Scientist: The target is a bacterial cyclase: MQVTAKVTIQNATYEAWYDFFLSYADRRGNFVKNEKVEKISSNEAKVSFEIIDLEGLTELSASKEIIEKEAEMGVATEII

The starting nanobody, numbered sequentially along its chain, is: EVQLVESGGGLVQPGGSLRLSCAASGFLGPFSVLSWVRQAPGKGLEWVADIIVGLGITYYVDSVKGRFTISRDNAKKSLYLQMNSLRAEDTAVYYCARAVRLSPDERRLLHRGQGTLVTVSS

The two are predicted to dock like this:
Amino acid sequence: MQVTAKVTIQNATYEAWYDFFLSYADRRGNFVKNEKVEKISSNEAKVSFEIIDLEGLTELSASKEIIEKEAEMGVATEII
Amino acid sequence: EVQLVESGGGLVQPGGSLRLSCAASGFLGPFSVLSWVRQAPGKGLEWVADIIVGLGITYYVDSVKGRFTISRDNAKKSLYLQMNSLRAEDTAVYYCARAVRLSPDERRLLHRGQGTLVTVSS
């Protein structure tokens, strides 16, 4: 399943978010492939990927560390 | 912090309908799983239905397929369970939850509300 998402970042910069996003790339790579990240602005990114394991992705998204970091940075992700 | 508040439970006759609501607050990403689970008197928790927030993909336990519909209003951040053709065995406390799938019929609950009682009786 191919997905494109808009990421908005309220309490941090794109660069801080991207560093965090990369920090769990190995874990994410078990569940998605062909990932592309585009910087739109200092507070917005566009991410696209193919989901290869939806259940694993939903479990990863439930991890406490990721939830807390996204809340701290004010990250909102919208599938477009 | 995710907070979940259920409402809409009550007494209804067999064959009747009821709509449960859940106000969900806090940060929920597009791949979050929101669920309805239920607990009949003296029994364990039973998973009923899921929705994946941003994708709108739904799953149901076999015993409610064709009778229950899970849905979400993303703008209001509300989760619903429309229950039709209710039966006595649907009597339970219903919980709205954020969950992780363990098996086809089992979920691990990360957060849940206090529950709303549904009684199906003549």

Colleague: All structures and binding changes here are computational predictions, not observations.

Scientist: Does the Pro30→Trp candidate bind better than the starting nanobody, our first reference?

Colleague: No, predicted binding declines. Pro30, in the binder's CDR1 loop, rests against target Thr77 and Ile79. Tryptophan keeps Thr77 and reaches target Ala5 and Phe49, but gives up Ile79, while binder Phe31 loses its backbone hydrogen bond to target Ser61. The bulky ring may unsettle the loop.

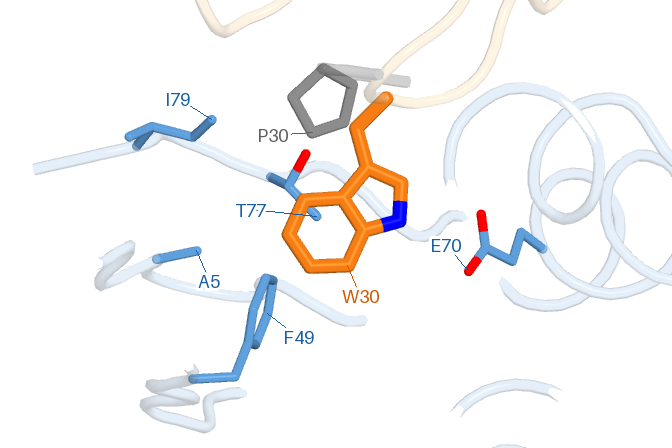
Pro30→Trp, with the old side chain gray, the new one orange, and target residues including Phe49, Thr77 and Ile79 blue. Dashes in these pictures mark polar contacts in a single prediction; the text goes by what most predictions agree on, which may be fewer bonds.

Scientist: Is Val100→Thr likely to harm binding?

Colleague: No, it is predicted to help, and becomes the reference. This CDR3 residue shifts from target Glu59 to Ala62, while binder Arg101 and Leu102 settle against target Glu59 and Glu55, respectively. Binder Arg98 loses its packing against target Ile67, and Arg101 its salt bridge to Glu55. Exchanging a methyl for a hydroxyl may suit this acidic helical surface.

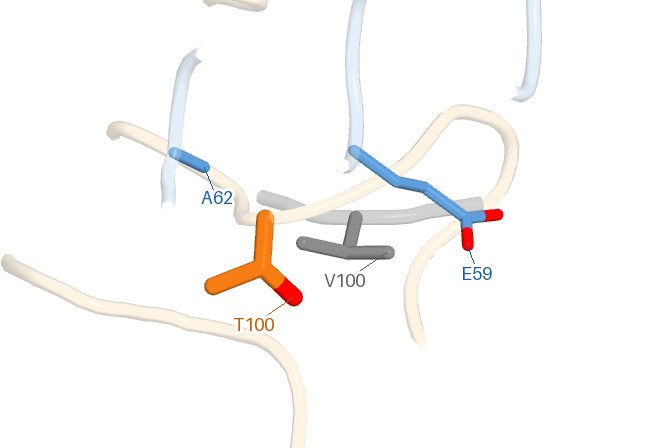
Val100→Thr beside target Glu59 and Ala62.

Scientist: Would Ser32→Ala hurt the interaction?

Colleague: Yes, it is expected to. Either CDR1 residue only grazes target Ser61. Binder Arg98 and Arg101 recover their lost contacts, and Arg98 hydrogen-bonds to Ser61's backbone, but binder Thr100 leaves target Ala62. That loss may matter, though the contacts give no clear explanation.

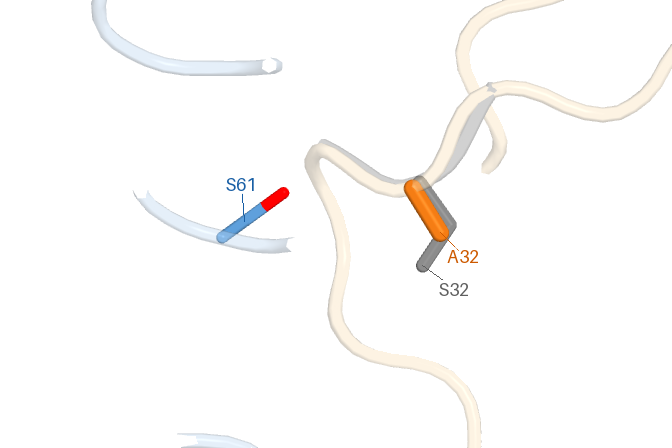
Ser32→Ala beside target Ser61.

Scientist: Does combining Ser32→Gly, Tyr59→Ser, Thr100→Tyr and Leu102→Ile improve on the reference?

Colleague: No, modelled binding weakens. Tyr100 spreads across target Thr58, Glu59 and Ala62, and binder Phe27 gains packing. However, Ile102 only brushes target Glu55, Ser59 in CDR2 loses tyrosine's light touch on target Leu54, and binder Arg101 stops packing against Glu59. No single mutation can be blamed.

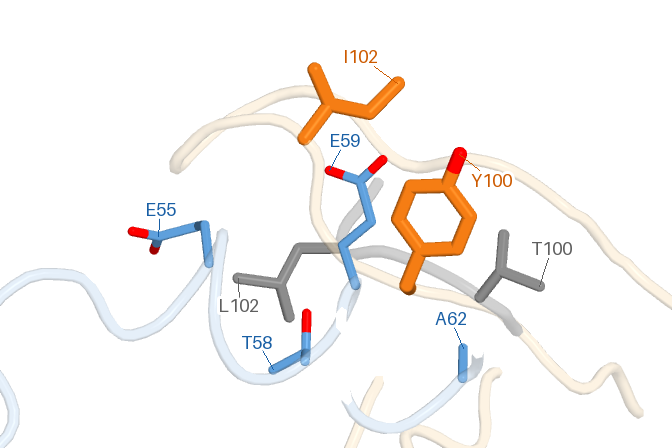
Thr100→Tyr and Leu102→Ile with target Glu55, Thr58, Glu59 and Ala62.

Scientist: Are Ala99→Ser, Thr100→Val, Asp105→Gly and Leu110→Asp harmful together?

Colleague: Yes, they are predicted to be. Within CDR3, positions 99 and 110 lose faint contacts around target Ala62, position 105 still has no lasting partner, and Val100 keeps Ala62. Binder Arg101 even gains a salt bridge to target Glu59, so the contacts leave the decline unexplained.

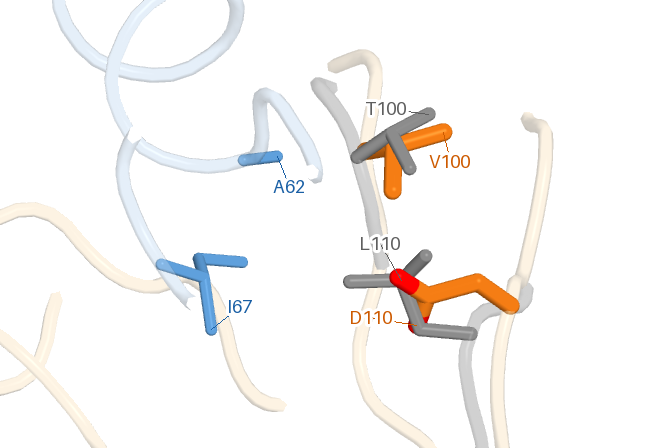
Thr100→Val and Leu110→Asp with target Ala62 and Ile67.

Scientist: Is Pro30→Ser likely to hurt the interaction?

Colleague: Yes, computed binding is far worse. Serine keeps target Thr77 but loses Ile79, as tryptophan does, although binder Phe27 gains contact with target Glu70. Proline's compact, nonpolar ring probably both fits Ile79 and holds the loop in shape.

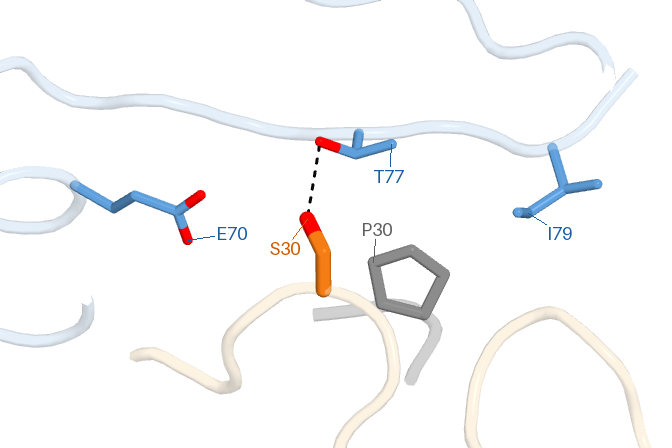
Pro30→Ser with target Glu70, Thr77 and Ile79.

Scientist: Does Ser32→Arg bind better than the reference?

Colleague: No, predicted binding falls. Where serine only grazes target Ser61, arginine lies against it, hydrogen-bonds to its backbone and forms a salt bridge with target Glu70. Meanwhile, binder Leu55 loses target Ile79. The new polar contacts may not repay that lost hydrophobic packing.

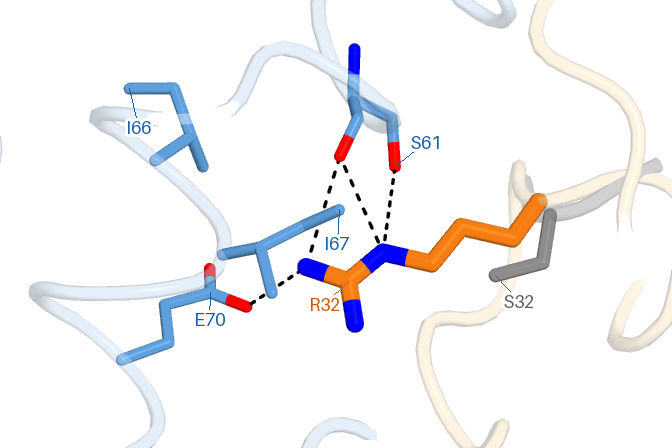
Ser32→Arg with target Ser61, Ile66, Ile67 and Glu70.

Scientist: Is Gly54→Gln likely to be harmful?

Colleague: Yes, according to the prediction. This CDR2 glycine hardly reaches target Ile79, whereas glutamine packs there and hydrogen-bonds to the backbone of target Thr77 and Ile79. Despite further gains in CDR3, binder Ile57 loses target Met1 and binder Thr100 loses target Ala62. Accommodating a side chain here may shift the binder.

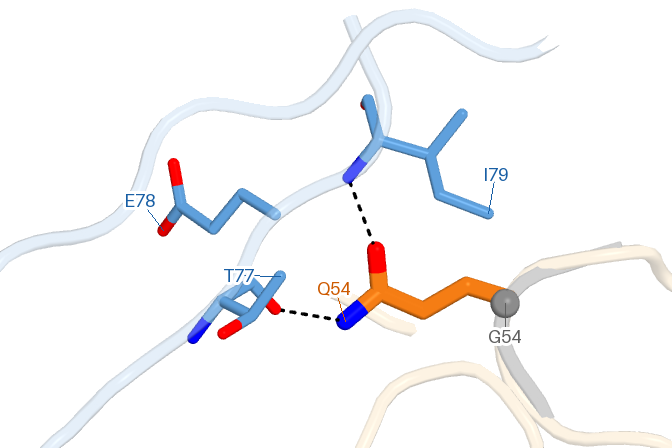
Gly54→Gln with target Thr77, Glu78 and Ile79.

Scientist: Would Ser103→Arg hurt the interaction?

Colleague: No, it is expected to help, and this candidate becomes the reference. The CDR3 serine has no stable target contact, while arginine forms a salt bridge with target Glu55. Its long, positive side chain seems to reach the acidic patch without costing other contacts.

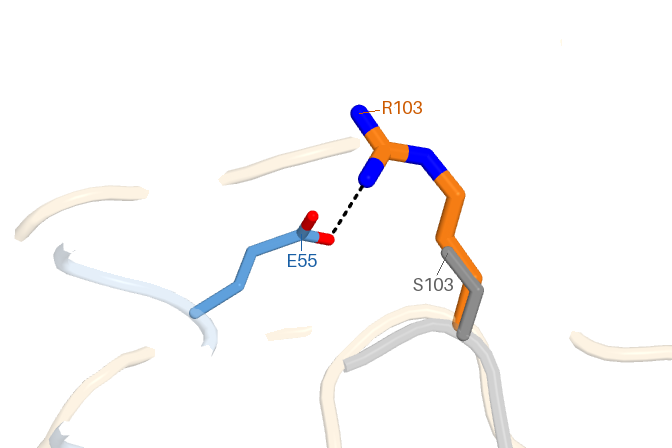
Ser103→Arg beside target Glu55.

Scientist: Do Phe27→Trp, Val33→Tyr, Gly54→Tyr and Arg98→Ser together improve binding?

Colleague: No, predicted binding drops sharply. In the reference, Phe27 meets target Ala76 and Val33 meets target Thr58, while Gly54 and Arg98 skim the surface. The candidate cannot be placed reliably on the target, so its contacts are unknown. Crowding by the larger aromatic rings is one possibility.

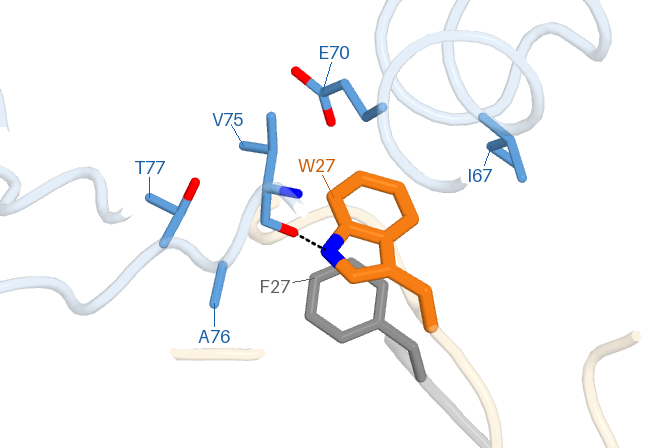
Phe27→Trp with target residues including Ile67, Glu70 and Ala76.

Scientist: Are Phe27→His, Leu102→Pro, Glu106→Arg and Leu110→Asp harmful together?

Colleague: No, they are predicted to be beneficial, and all enter the reference. In CDR1, His27 trades target Ala76 for Ile67, Glu70 and Ala71, hydrogen-bonding to Glu70. In CDR3, Pro102 keeps target Glu55 and adds Thr58, Arg106 comes just within reach of target Glu59, and Asp110 brushes target Ala62.

Binder Thr100 gains backbone hydrogen bonds to target Thr58 and Glu59, and binder Arg101 leans on Glu55, though binder Phe31 loses its bond to target Ser61. Proline may brace the loop, and arginine may suit the acidic surroundings, but the credit belongs to the set.

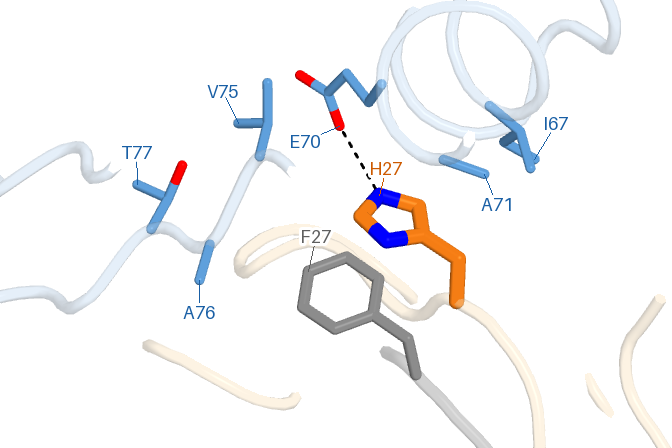
Phe27→His with target residues including Ile67, Glu70, Ala71 and Ala76.

Scientist: Would His27→Phe, Thr100→Val, Arg103→Gly and Asp110→Leu hurt the interaction?

Colleague: Yes, modelled binding suffers. Phe27 retains only target Ala71 and cannot supply histidine's hydrogen bond, while Gly103 forfeits the salt bridge to target Glu55. Val100 moves from target Ala62 to Glu59, and position 110 stays peripheral. A new bridge from binder Arg108 to Glu59 apparently cannot compensate.

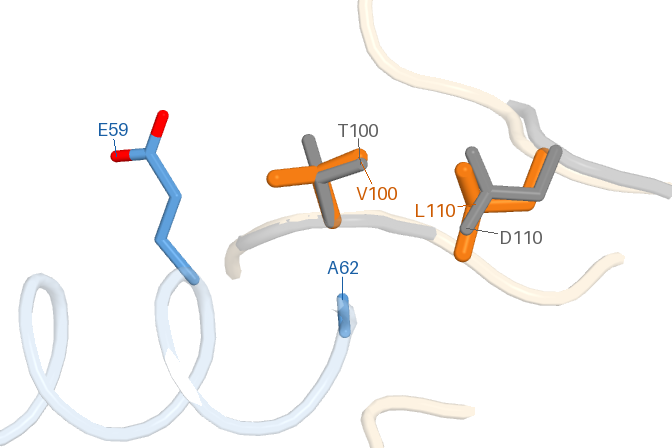
Thr100→Val and Asp110→Leu with target Glu59 and Ala62.

Scientist: Does Thr100→Val alone improve on the reference?

Colleague: No, computed binding declines. Valine preserves the backbone hydrogen bonds and the contact with target Ala62, and adds packing against target Glu59. Elsewhere, binder Glu1 approaches the like-charged target Glu68. The local contacts explain little, but the result agrees with the earlier preference for threonine.

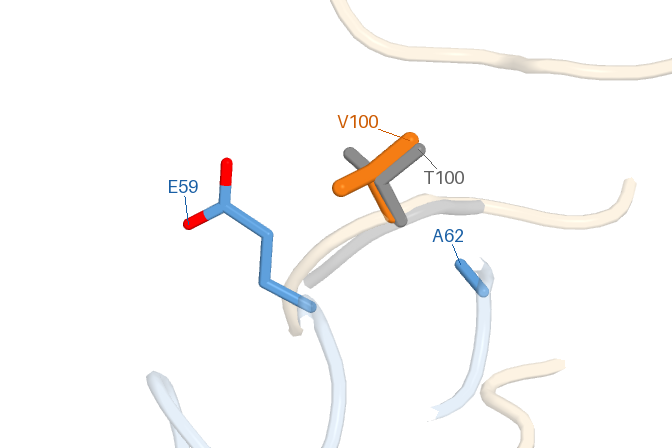
Thr100→Val beside target Glu59 and Ala62.

Scientist: Are Phe31→Tyr, Tyr59→Phe, Pro102→Leu and Arg106→Gly likely to be harmful?

Colleague: Yes, the predicted loss is large. In CDR1, Tyr31 keeps target Phe49, Leu57 and Ile79 and gains a backbone bond to target Ser61, but both it and Leu102 lose target Thr58. Binder positions 59 and 106 lose their faint contacts, and Thr100's backbone bonds disappear. A hydroxyl in a hydrophobic pocket and a looser CDR3 could both contribute.

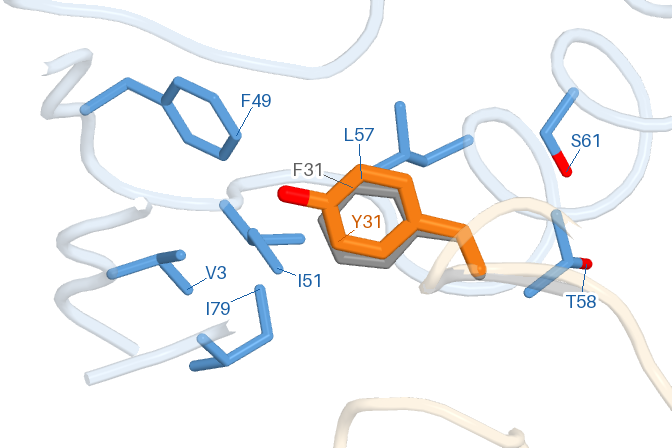
Phe31→Tyr with target residues including Phe49, Leu57, Thr58 and Ile79.

Scientist: Is Ile57→Trp likely to hurt the interaction?

Colleague: Yes, that is the prediction. This CDR2 residue keeps target Met1 and adds target Leu54, but binder Ile52 loses target Thr58, and binder Arg101 loses its salt bridge to target Glu55. The extra bulk may displace other parts of the interface.

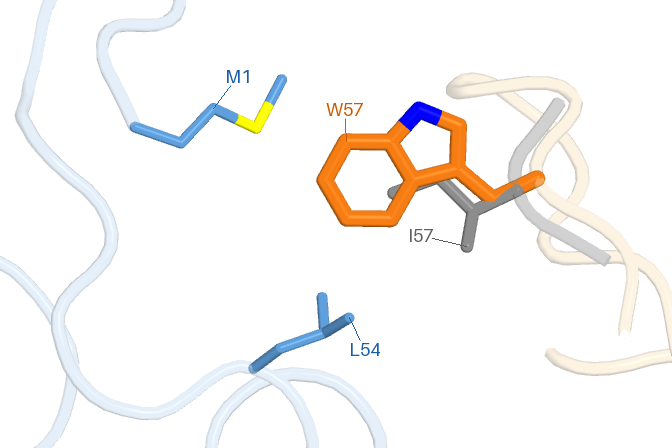
Ile57→Trp beside target Met1 and Leu54.

Scientist: Does Phe31→Ile bind better than the reference?

Colleague: No, predicted binding weakens. Isoleucine holds target Leu57 and Thr58 but misses Phe49 and Ile79, and binder Ile52 also loses Thr58. Although hydrophobic, it seems too short to span the pocket.

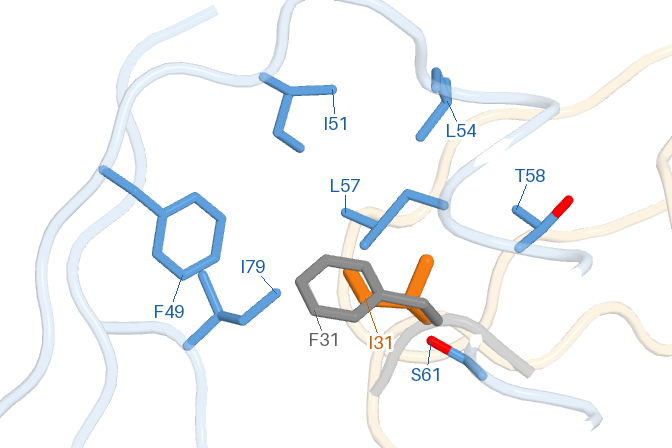
Phe31→Ile with target residues including Phe49, Leu57, Thr58 and Ile79.

Scientist: Which candidate is best overall?

Colleague: The one carrying Phe27→His, Val100→Thr, Leu102→Pro, Ser103→Arg, Glu106→Arg and Leu110→Asp, which is predicted to bind far better than the start and has a confidently modelled interface: EVQLVESGGGLVQPGGSLRLSCAASGHLGPFSVLSWVRQAPGKGLEWVADIIVGLGITYYVDSVKGRFTISRDNAKKSLYLQMNSLRAEDTAVYYCARATRPRPDRRRLDHRGQGTLVTVSS

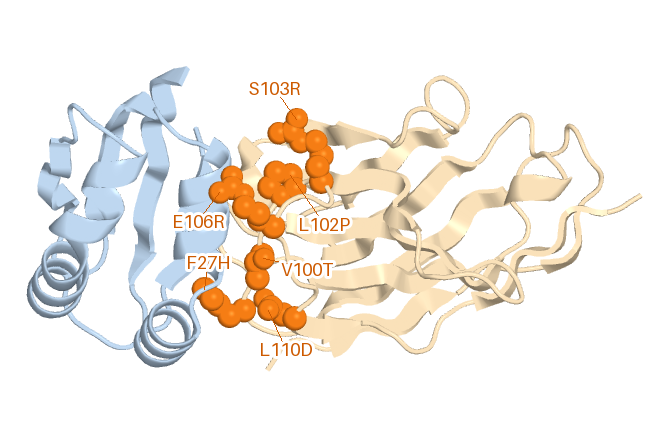
The final complex, with the target pale blue, the binder pale orange and the mutated side chains as orange spheres.

Scientist: What does this target want from a binder?

Colleague: The predictions favor a closely fitted hydrophobic patch beside a positively charged CDR3. Binder Phe31 spans target Phe49, Leu57, Thr58 and Ile79, while binder Pro30 covers target Thr77 and Ile79. The binder's aliphatic Val33, Ile52, Leu55 and Ile57 complete the packing.

Along the target helix bearing Glu55 and Glu59, they favor a small, polar threonine at binder position 100 and salt bridges from Arg101 and Arg103. Thr100 and Arg103 are each supported by a single mutation. The binder's rigid Pro102 and its His27, which hydrogen-bonds to target Glu70, are supported only within combinations.

They argue against replacing binder Pro30, Phe31 or Ser32, and against adding bulk at Gly54 or Ile57. Extra contacts often fail to improve predicted binding here when existing packing is lost in exchange.